# Editing an antibody Fv against a GCN5-related N-acetyltransferase

## The starting design

The starting design is an antibody Fv that sits across helices and adjoining loops of a GCN5-related N-acetyltransferase from Paracoccaceae. Every structure and binding outcome here is computed, not measured.

Target: MSLLDDPREDHLRQSWRDLVERRMPRFAVKRAWPVADANDLARILLDVAAQRPWANETRRPAGIDAPNAVLEDAIALGEAVLEGSADFVALNRVSLQMRGKLRQSA

Starting design: VH: EVQLVQSGAEVKKPGSSVKVSCKASGYTYIVYIVSWVRQAPGQGLEWMGEIYSFNGNTYYAQKFQGRVTITADESTSTAYMELSSLRSEDTAVYYCARNKLVPTGLRYWGQGTLVTVSS VL: NFMLTQPHSVSESPGKTVTISCTRSSGSISSRYIQWYQQRPGSAPTTVIYRGSNRPSGVPDRFSGSIDSSSNSASLTISGLKTEDEADYYCQSYDFSTRSYVFGGGTKLTVL

Co-folded model of the target and the binder:
Amino acid sequence: MSLLDDPREDHLRQSWRDLVERRMPRFAVKRAWPVADANDLARILLDVAAQRPWANETRRPAGIDAPNAVLEDAIALGEAVLEGSADFVALNRVSLQMRGKLRQSA
Amino acid sequence: EVQLVQSGAEVKKPGSSVKVSCKASGYTYIVYIVSWVRQAPGQGLEWMGEIYSFNGNTYYAQKFQGRVTITADESTSTAYMELSSLRSEDTAVYYCARNKLVPTGLRYWGQGTLVTVSS
Amino acid sequence: NFMLTQPHSVSESPGKTVTISCTRSSGSISSRYIQWYQQRPGSAPTTVIYRGSNRPSGVPDRFSGSIDSSSNSASLTISGLKTEDEADYYCQSYDFSTRSYVFGGGTKLTVL
């Protein structure tokens, strides 16, 4: 039994769920974000945190089974977005580019 | 495994400008922040500003607003910091540092570039 | 818009334990945004603790970080002191209101 895994993993996953399912969706309408759905928000944050397209998962929200280090980075990124120190629209573009879904003609 | 290699030491006259480069090698993040931090002789660390790789946005410490310009060239994995209107008080070692995420810390540091401003 | 205050210097004998404090002047300290850097003479800083208590790969487990909310401070603790631990140590946080990194003034650790 690891003290670091049990309490922090429970709190970490609860923080992740609260962030992508409640806190960020509330801001999406106000800020005219390109997405507001929890799974889309989670995907974007995980792609950027992992620096690669995050794998599809069956459990919701995406990332609930991610390694702690990836979740910590994804949460820190989402917090920065809510506090105005990161640009969510730009992060969405990066996620789309990683997945080959960014429209290239201007 | 990321390594940051900065350009060499420079000696400058008051009133001139200096441009320091910071090249990443090894495995690099697709999304990163490059911060610039300086350290005057015998003094502590002083944050100057940063650039976000994915959108090119820059943020500068108020003390340096108007004198510092931070840029990045993603094709060469190189960031630049230019400081203008140099004064003797700008004598310092200038460090670049990178983090893959917004403002949770500086994970990788360059070796530093000594800039000496003297007449 | 806050300052981080560290002792100017600390010293201790090899094998002993030292604690370096980092006190935030206003607003509540948060482990999420506390980093500690080690800087040996003539070298660039390196991270020894990030986000309050995490060690990067390669940092010995004798380095630990903690937060004390009652004193509004973070601490770096180094146990089993070795002569190679002699360095300057800086805490750092982030000020969201000014979008600025804030460094403590630094602490010189001497291992006698």

Binder residues are labelled HC (heavy chain) or LC (light chain), and numbering runs sequentially along each chain.

CDR-H1 gathers around target Q51, while HC F54 in CDR-H2 rests against target A90 and V94. In CDR-H3, HC L101 and V102 meet the hydrophobic target residues V48 and L77, and HC K100 forms a salt bridge with target D73. LC R51 pairs with target E72 and D73, and CDR-L3 reaches the target loop at S85.

Each round edits the best design so far, the incumbent, and is compared with it.

## Round 1: HC Y29S and HC I30N

Our calculations indicate that HC Y29S with HC I30N strongly disfavors complex formation. In the incumbent, HC Y29 lies against target Q51, to which the HC I30 backbone hydrogen-bonds. The variant has no reliable pose, so we can only infer that small polar side chains support this part of CDR-H1 poorly. Both edits are dropped.

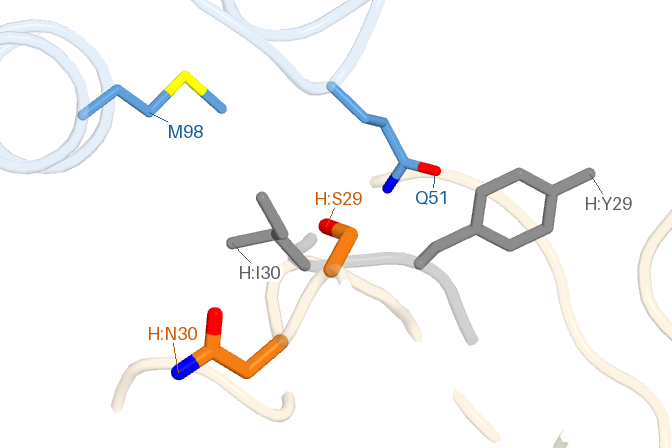
HC Y29S and I30N beside target Q51 and M98, with old side chains gray, new ones orange and target residues blue. The close-ups each come from a single predicted structure, whose polar contacts are dashed; the description keeps to bonds found in a majority of the models.

## Round 2: HC L101M and LC F96V

The verdict on HC L101M with LC F96V is improved predicted binding. HC L101 rests on target V48, whereas the flexible methionine brushes target V48, L77, L91 and V94. LC position 96, in CDR-L3, only grazes target E83 and S85 before and after. Such light contacts do not explain the gain. Both edits carry forward.

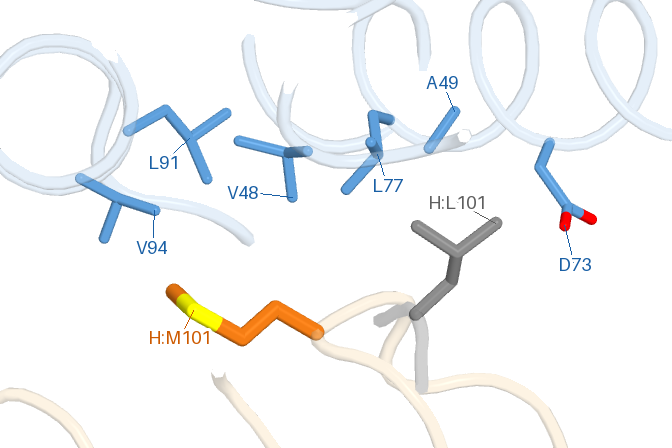
HC L101M among target V48, L77, L91 and V94.

## Round 3: HC P103I and LC Y33F

Here HC P103I and LC Y33F are examined, and predicted binding is greatly diminished. The incumbent's CDR-H3 proline touches target A80, and LC Y33 in CDR-L1 hydrogen-bonds to target E83. Phenylalanine lacks the hydroxyl for that bond, and losing proline may loosen the loop. Either could matter, but no dependable pose emerges. The incumbent stays.

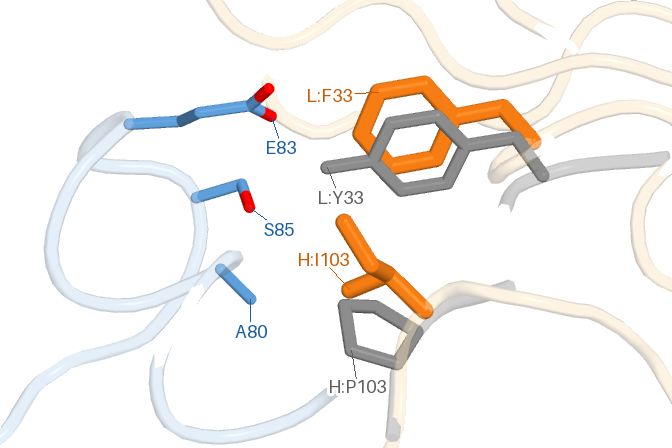
HC P103I and LC Y33F near target A80, E83 and S85.

## Round 4: LC V96Y and LC R99T

LC V96Y with LC R99T is a large predicted loss for binding. In the incumbent, LC R99 now hydrogen-bonds to the target G84 backbone and leans on target S85. Threonine may be too short to do so, and tyrosine may crowd a loop that LC V96 only skims. The variant cannot be placed confidently and is set aside.

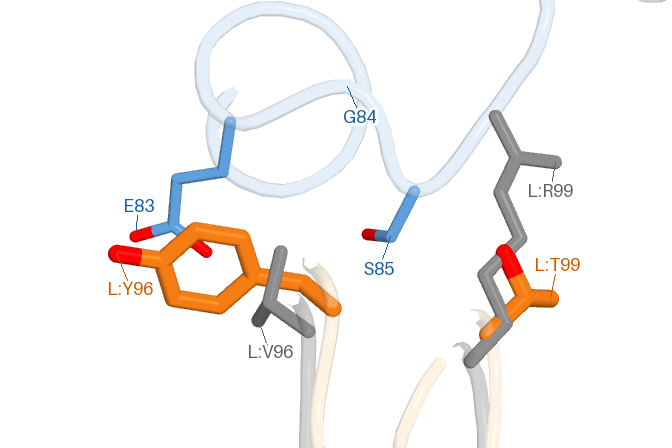
LC V96Y and R99T beside target E83, G84 and S85.

## Round 5: HC V102A and LC R99F

With HC V102A and LC R99F on the binder, predicted affinity falls far below the incumbent's. Alanine offers less surface than valine for covering target L77, and a phenylalanine side chain cannot hydrogen-bond to target G84. Without a trustworthy pose, both explanations remain inferences. Neither edit is kept.

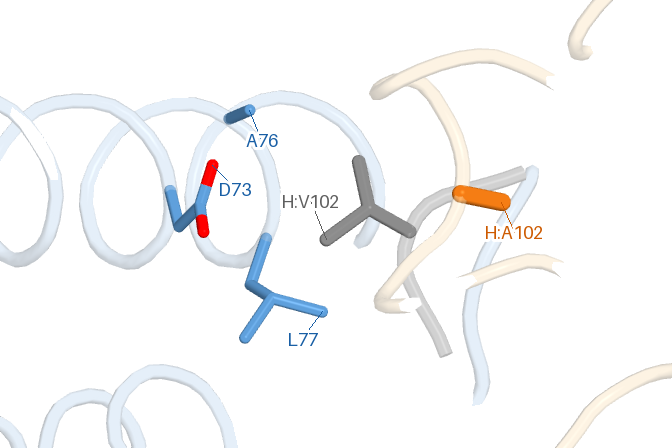
HC V102A, laid onto the earlier design's pose, near target D73, A76 and L77.

## Round 6: HC F54Y and LC N54K

The variant with HC F54Y and LC N54K is computed to be beneficial. HC F54 contacts target A90, R93 and V94; the tyrosine lies against target A90 and L91 and hydrogen-bonds to the target D87 backbone. Neighbouring HC N55 also gains a bond to target D87. In CDR-L2, lysine turns a glancing contact with target E72 into a salt bridge.

These polar links plausibly outweigh the losses, which include the HC K100 bond to the target A49 backbone. Both edits carry forward, and the credit stays with the pair.

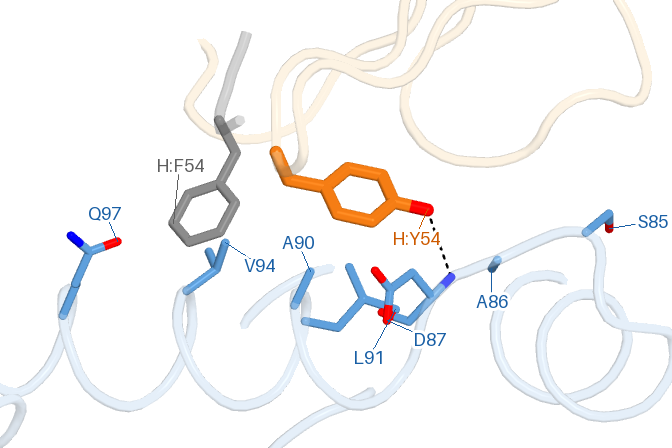
HC F54Y beside target D87, A90, L91 and V94.

## Round 7: HC Y54F and LC R32Y

Our calculations indicate that HC Y54F with LC R32Y strongly disfavors the complex. The edits remove the hydroxyl suited to the target D87 backbone and the CDR-L1 charge that pairs with target E83. No convincing pose results, and the two costs cannot be separated. The incumbent stands.

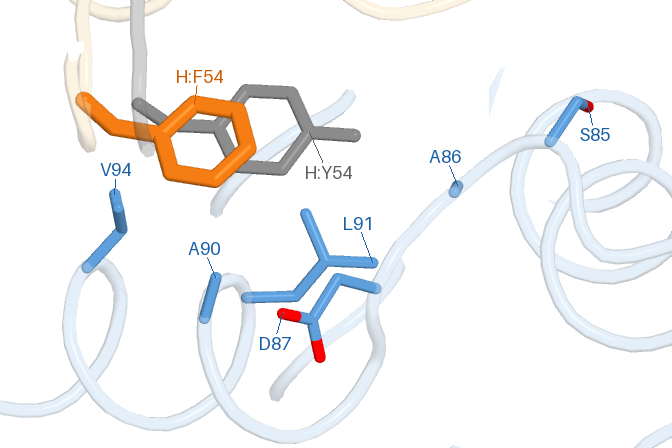
HC Y54F near target D87, A90 and L91.

## Round 8: HC M101L and LC Y101V

The verdict on HC M101L with LC Y101V is essentially unchanged predicted binding. HC M101 by now contacts target V48, A49, D73 and L77, of which leucine keeps V48 and D73. LC position 101 makes no lasting target contact either way. Methionine's extra reach therefore seems dispensable here, though the incumbent is retained.

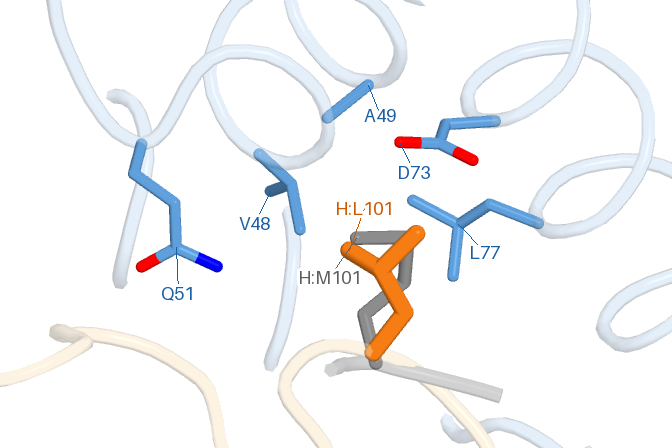
HC M101L among target V48, A49, D73 and L77.

## Round 9: LC Y33H and LC R51Y

Here LC Y33H and LC R51Y are examined, and predicted binding is enhanced. Histidine keeps the hydrogen bond to target E83 with a smaller ring. At LC position 51, a salt bridge to target D73 gives way to a hydrogen bond, plus packing against target A76. The charge may be expendable because CDR-H3 also pairs with that aspartate. Both edits carry forward, although LC K54 now lies near the like-charged target R8.

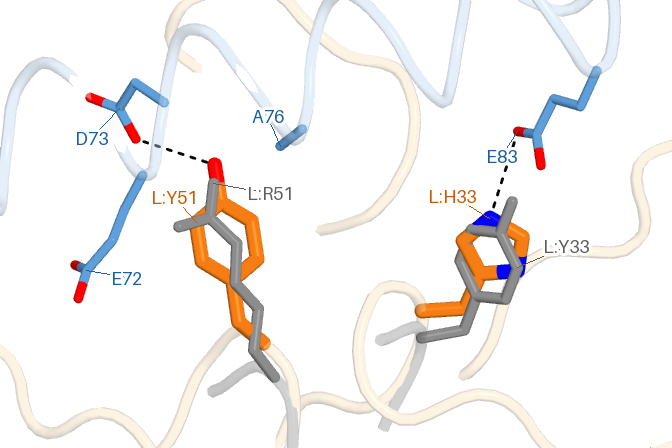
LC Y33H and R51Y with target E72, D73, A76 and E83.

## Round 10: HC Y54H and HC P103S

HC Y54H with HC P103S is a large loss for modelled binding. Histidine only grazes target A90 and V94, and both CDR-H2 hydrogen bonds to target D87 disappear. Serine gives up proline's contact with target S85, which LC Y94 also loses. The hold on this target loop seems to slacken, and both edits are dropped.

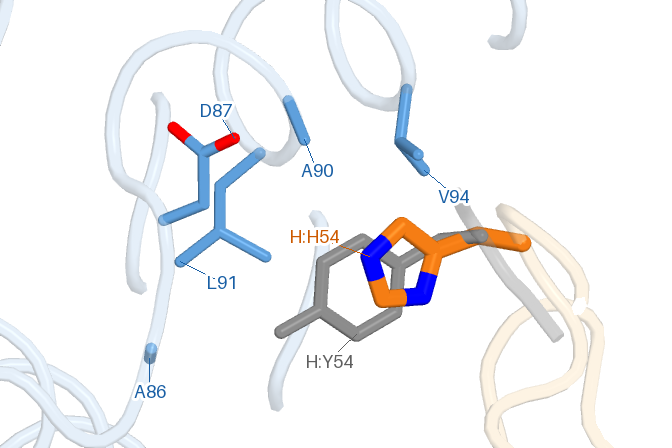
HC Y54H near target D87, A90 and V94.

## Round 11: LC Y94W and LC R99N

With LC Y94W and LC R99N, expected affinity decreases relative to the incumbent. Tryptophan preserves the packing against target S85 and adds a hydrogen bond to it, but asparagine loses arginine's bond to the target G84 backbone. The new bond apparently does not make up for the old one, so the incumbent remains.

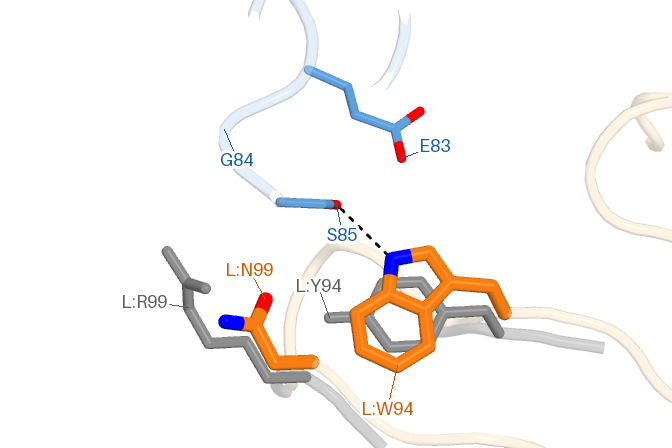
LC Y94W and R99N beside target E83, G84 and S85.

## Round 12: HC V31F and HC Y54W

The variant with HC V31F and HC Y54W is computed to be detrimental. HC F31 keeps its backbone bond to target Q51 but trades contact with target V48 for M98. Tryptophan merely brushes target A90 and V94, and the CDR-H2 bonds to target D87 vanish. The larger rings may fit this surface less well. Neither is kept.

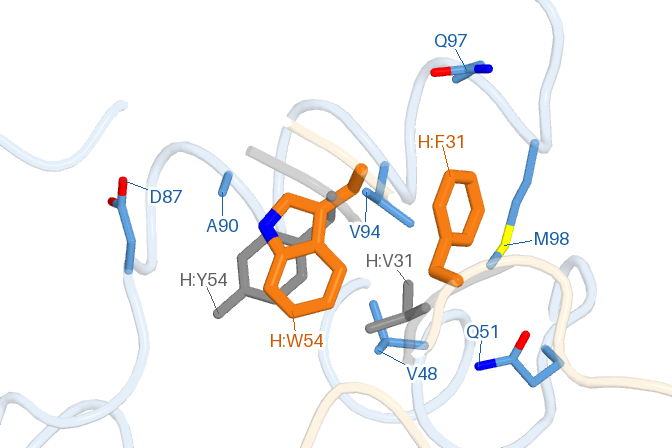
HC V31F and Y54W with target V48, Q51, D87, A90, V94 and M98.

## Round 13: HC Y27S and LC Y51I

Our calculations indicate that HC Y27S with LC Y51I is roughly neutral toward complex formation. HC Y27 only skims target A50 and Q51, while LC Y51 engages target D73 and A76. Neither replacement holds a steady contact. Both tyrosines may be dispensable, or their loss may be offset as LC K54 parts from target R8 and HC V31 reaches target L91. The incumbent stays.

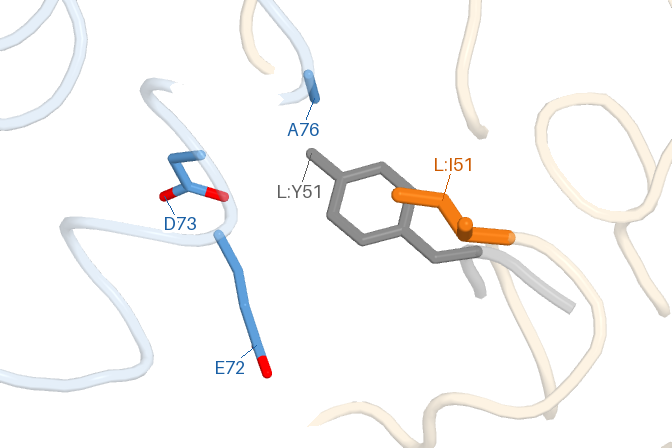
LC Y51I near target E72, D73 and A76.

## Round 14: HC Y54K and HC R107D

The verdict on HC Y54K with HC R107D is sharply reduced predicted binding. Lysine removes the ring that lies against target D87, A90 and L91. HC R107 in CDR-H3 forms a salt bridge with target D73, which aspartate would probably repel. There is no reliable pose to confirm either effect, and the edits are discarded.

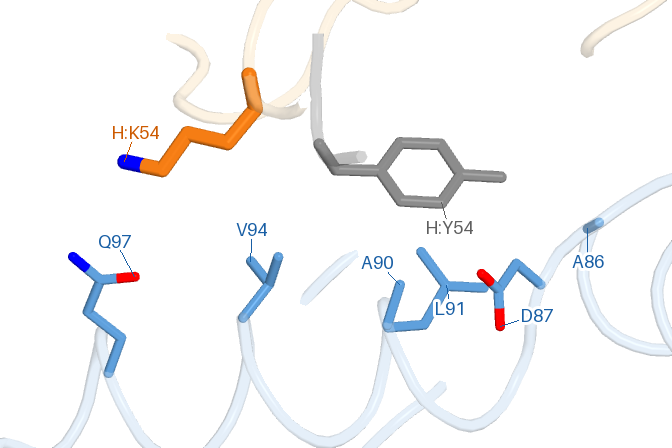
HC Y54K, laid onto the earlier design's pose, near target D87, A90 and L91.

## Round 15: HC V102W and LC R32Y

Here HC V102W and LC R32Y are examined, and predicted binding is greatly diminished. Tryptophan keeps valine's contacts with target L77 and A80 and adds target D73. LC Y32 touches target E83 but cannot reproduce arginine's salt bridge. HC Y54 also loses its bond to target D87, suggesting that the interface shifts. Neither edit is kept.

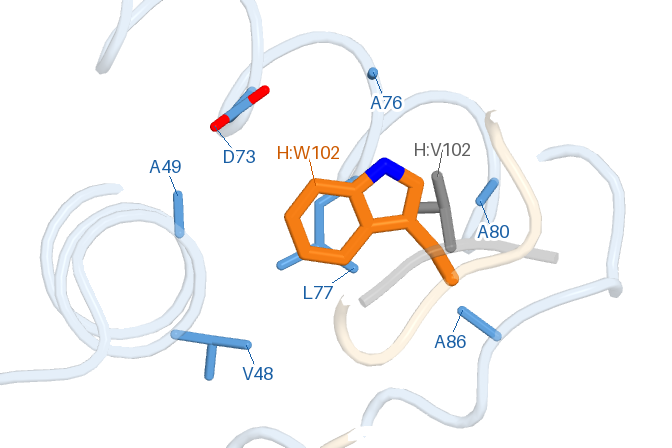
HC V102W among target D73, A76, L77 and A80.

## The final design

The best design is the incumbent from round 9, carrying HC F54Y and L101M with LC Y33H, R51Y, N54K and F96V. Its predicted binding is far better than the starting design's, and confidence in its modelled interface is moderate.

Final design: VH: EVQLVQSGAEVKKPGSSVKVSCKASGYTYIVYIVSWVRQAPGQGLEWMGEIYSYNGNTYYAQKFQGRVTITADESTSTAYMELSSLRSEDTAVYYCARNKMVPTGLRYWGQGTLVTVSS VL: NFMLTQPHSVSESPGKTVTISCTRSSGSISSRHIQWYQQRPGSAPTTVIYYGSKRPSGVPDRFSGSIDSSSNSASLTISGLKTEDEADYYCQSYDVSTRSYVFGGGTKLTVL

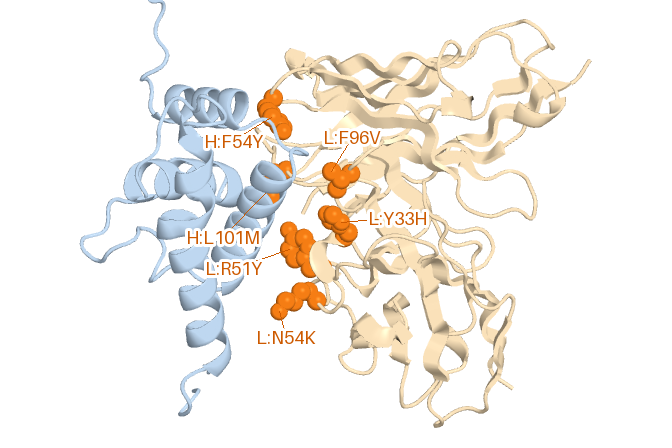
The whole final complex, with the target pale blue, the binder pale orange and side chains that differ from the start as orange spheres.

## What this target wants from a binder

Because edits come in pairs, preferences at single positions are inferences. The predictions favor positive charges along the target's acidic helix: LC K54 at target E72, HC K100 and R107 at target D73, and LC R32 at target E83, where LC H33 adds a hydrogen bond. Nearby, they favor moderately sized hydrophobic side chains at HC 31, 101 and 102, covering target V48, L77, A80 and V94.

At the target's loops, they favor tyrosine at HC 54 for target D87, arginine at LC 99 for target G84, proline at HC 103 beside target S85, and HC Y29 and I30 around target Q51. HC 27, LC 51 and LC 101 appear more tolerant, and either leucine or methionine seems to serve at HC 101.

The predictions argue against replacing HC Y54, HC P103, LC R32 or LC R99, putting an acid opposite target D73, enlarging HC V31, or making HC V102 much smaller or larger.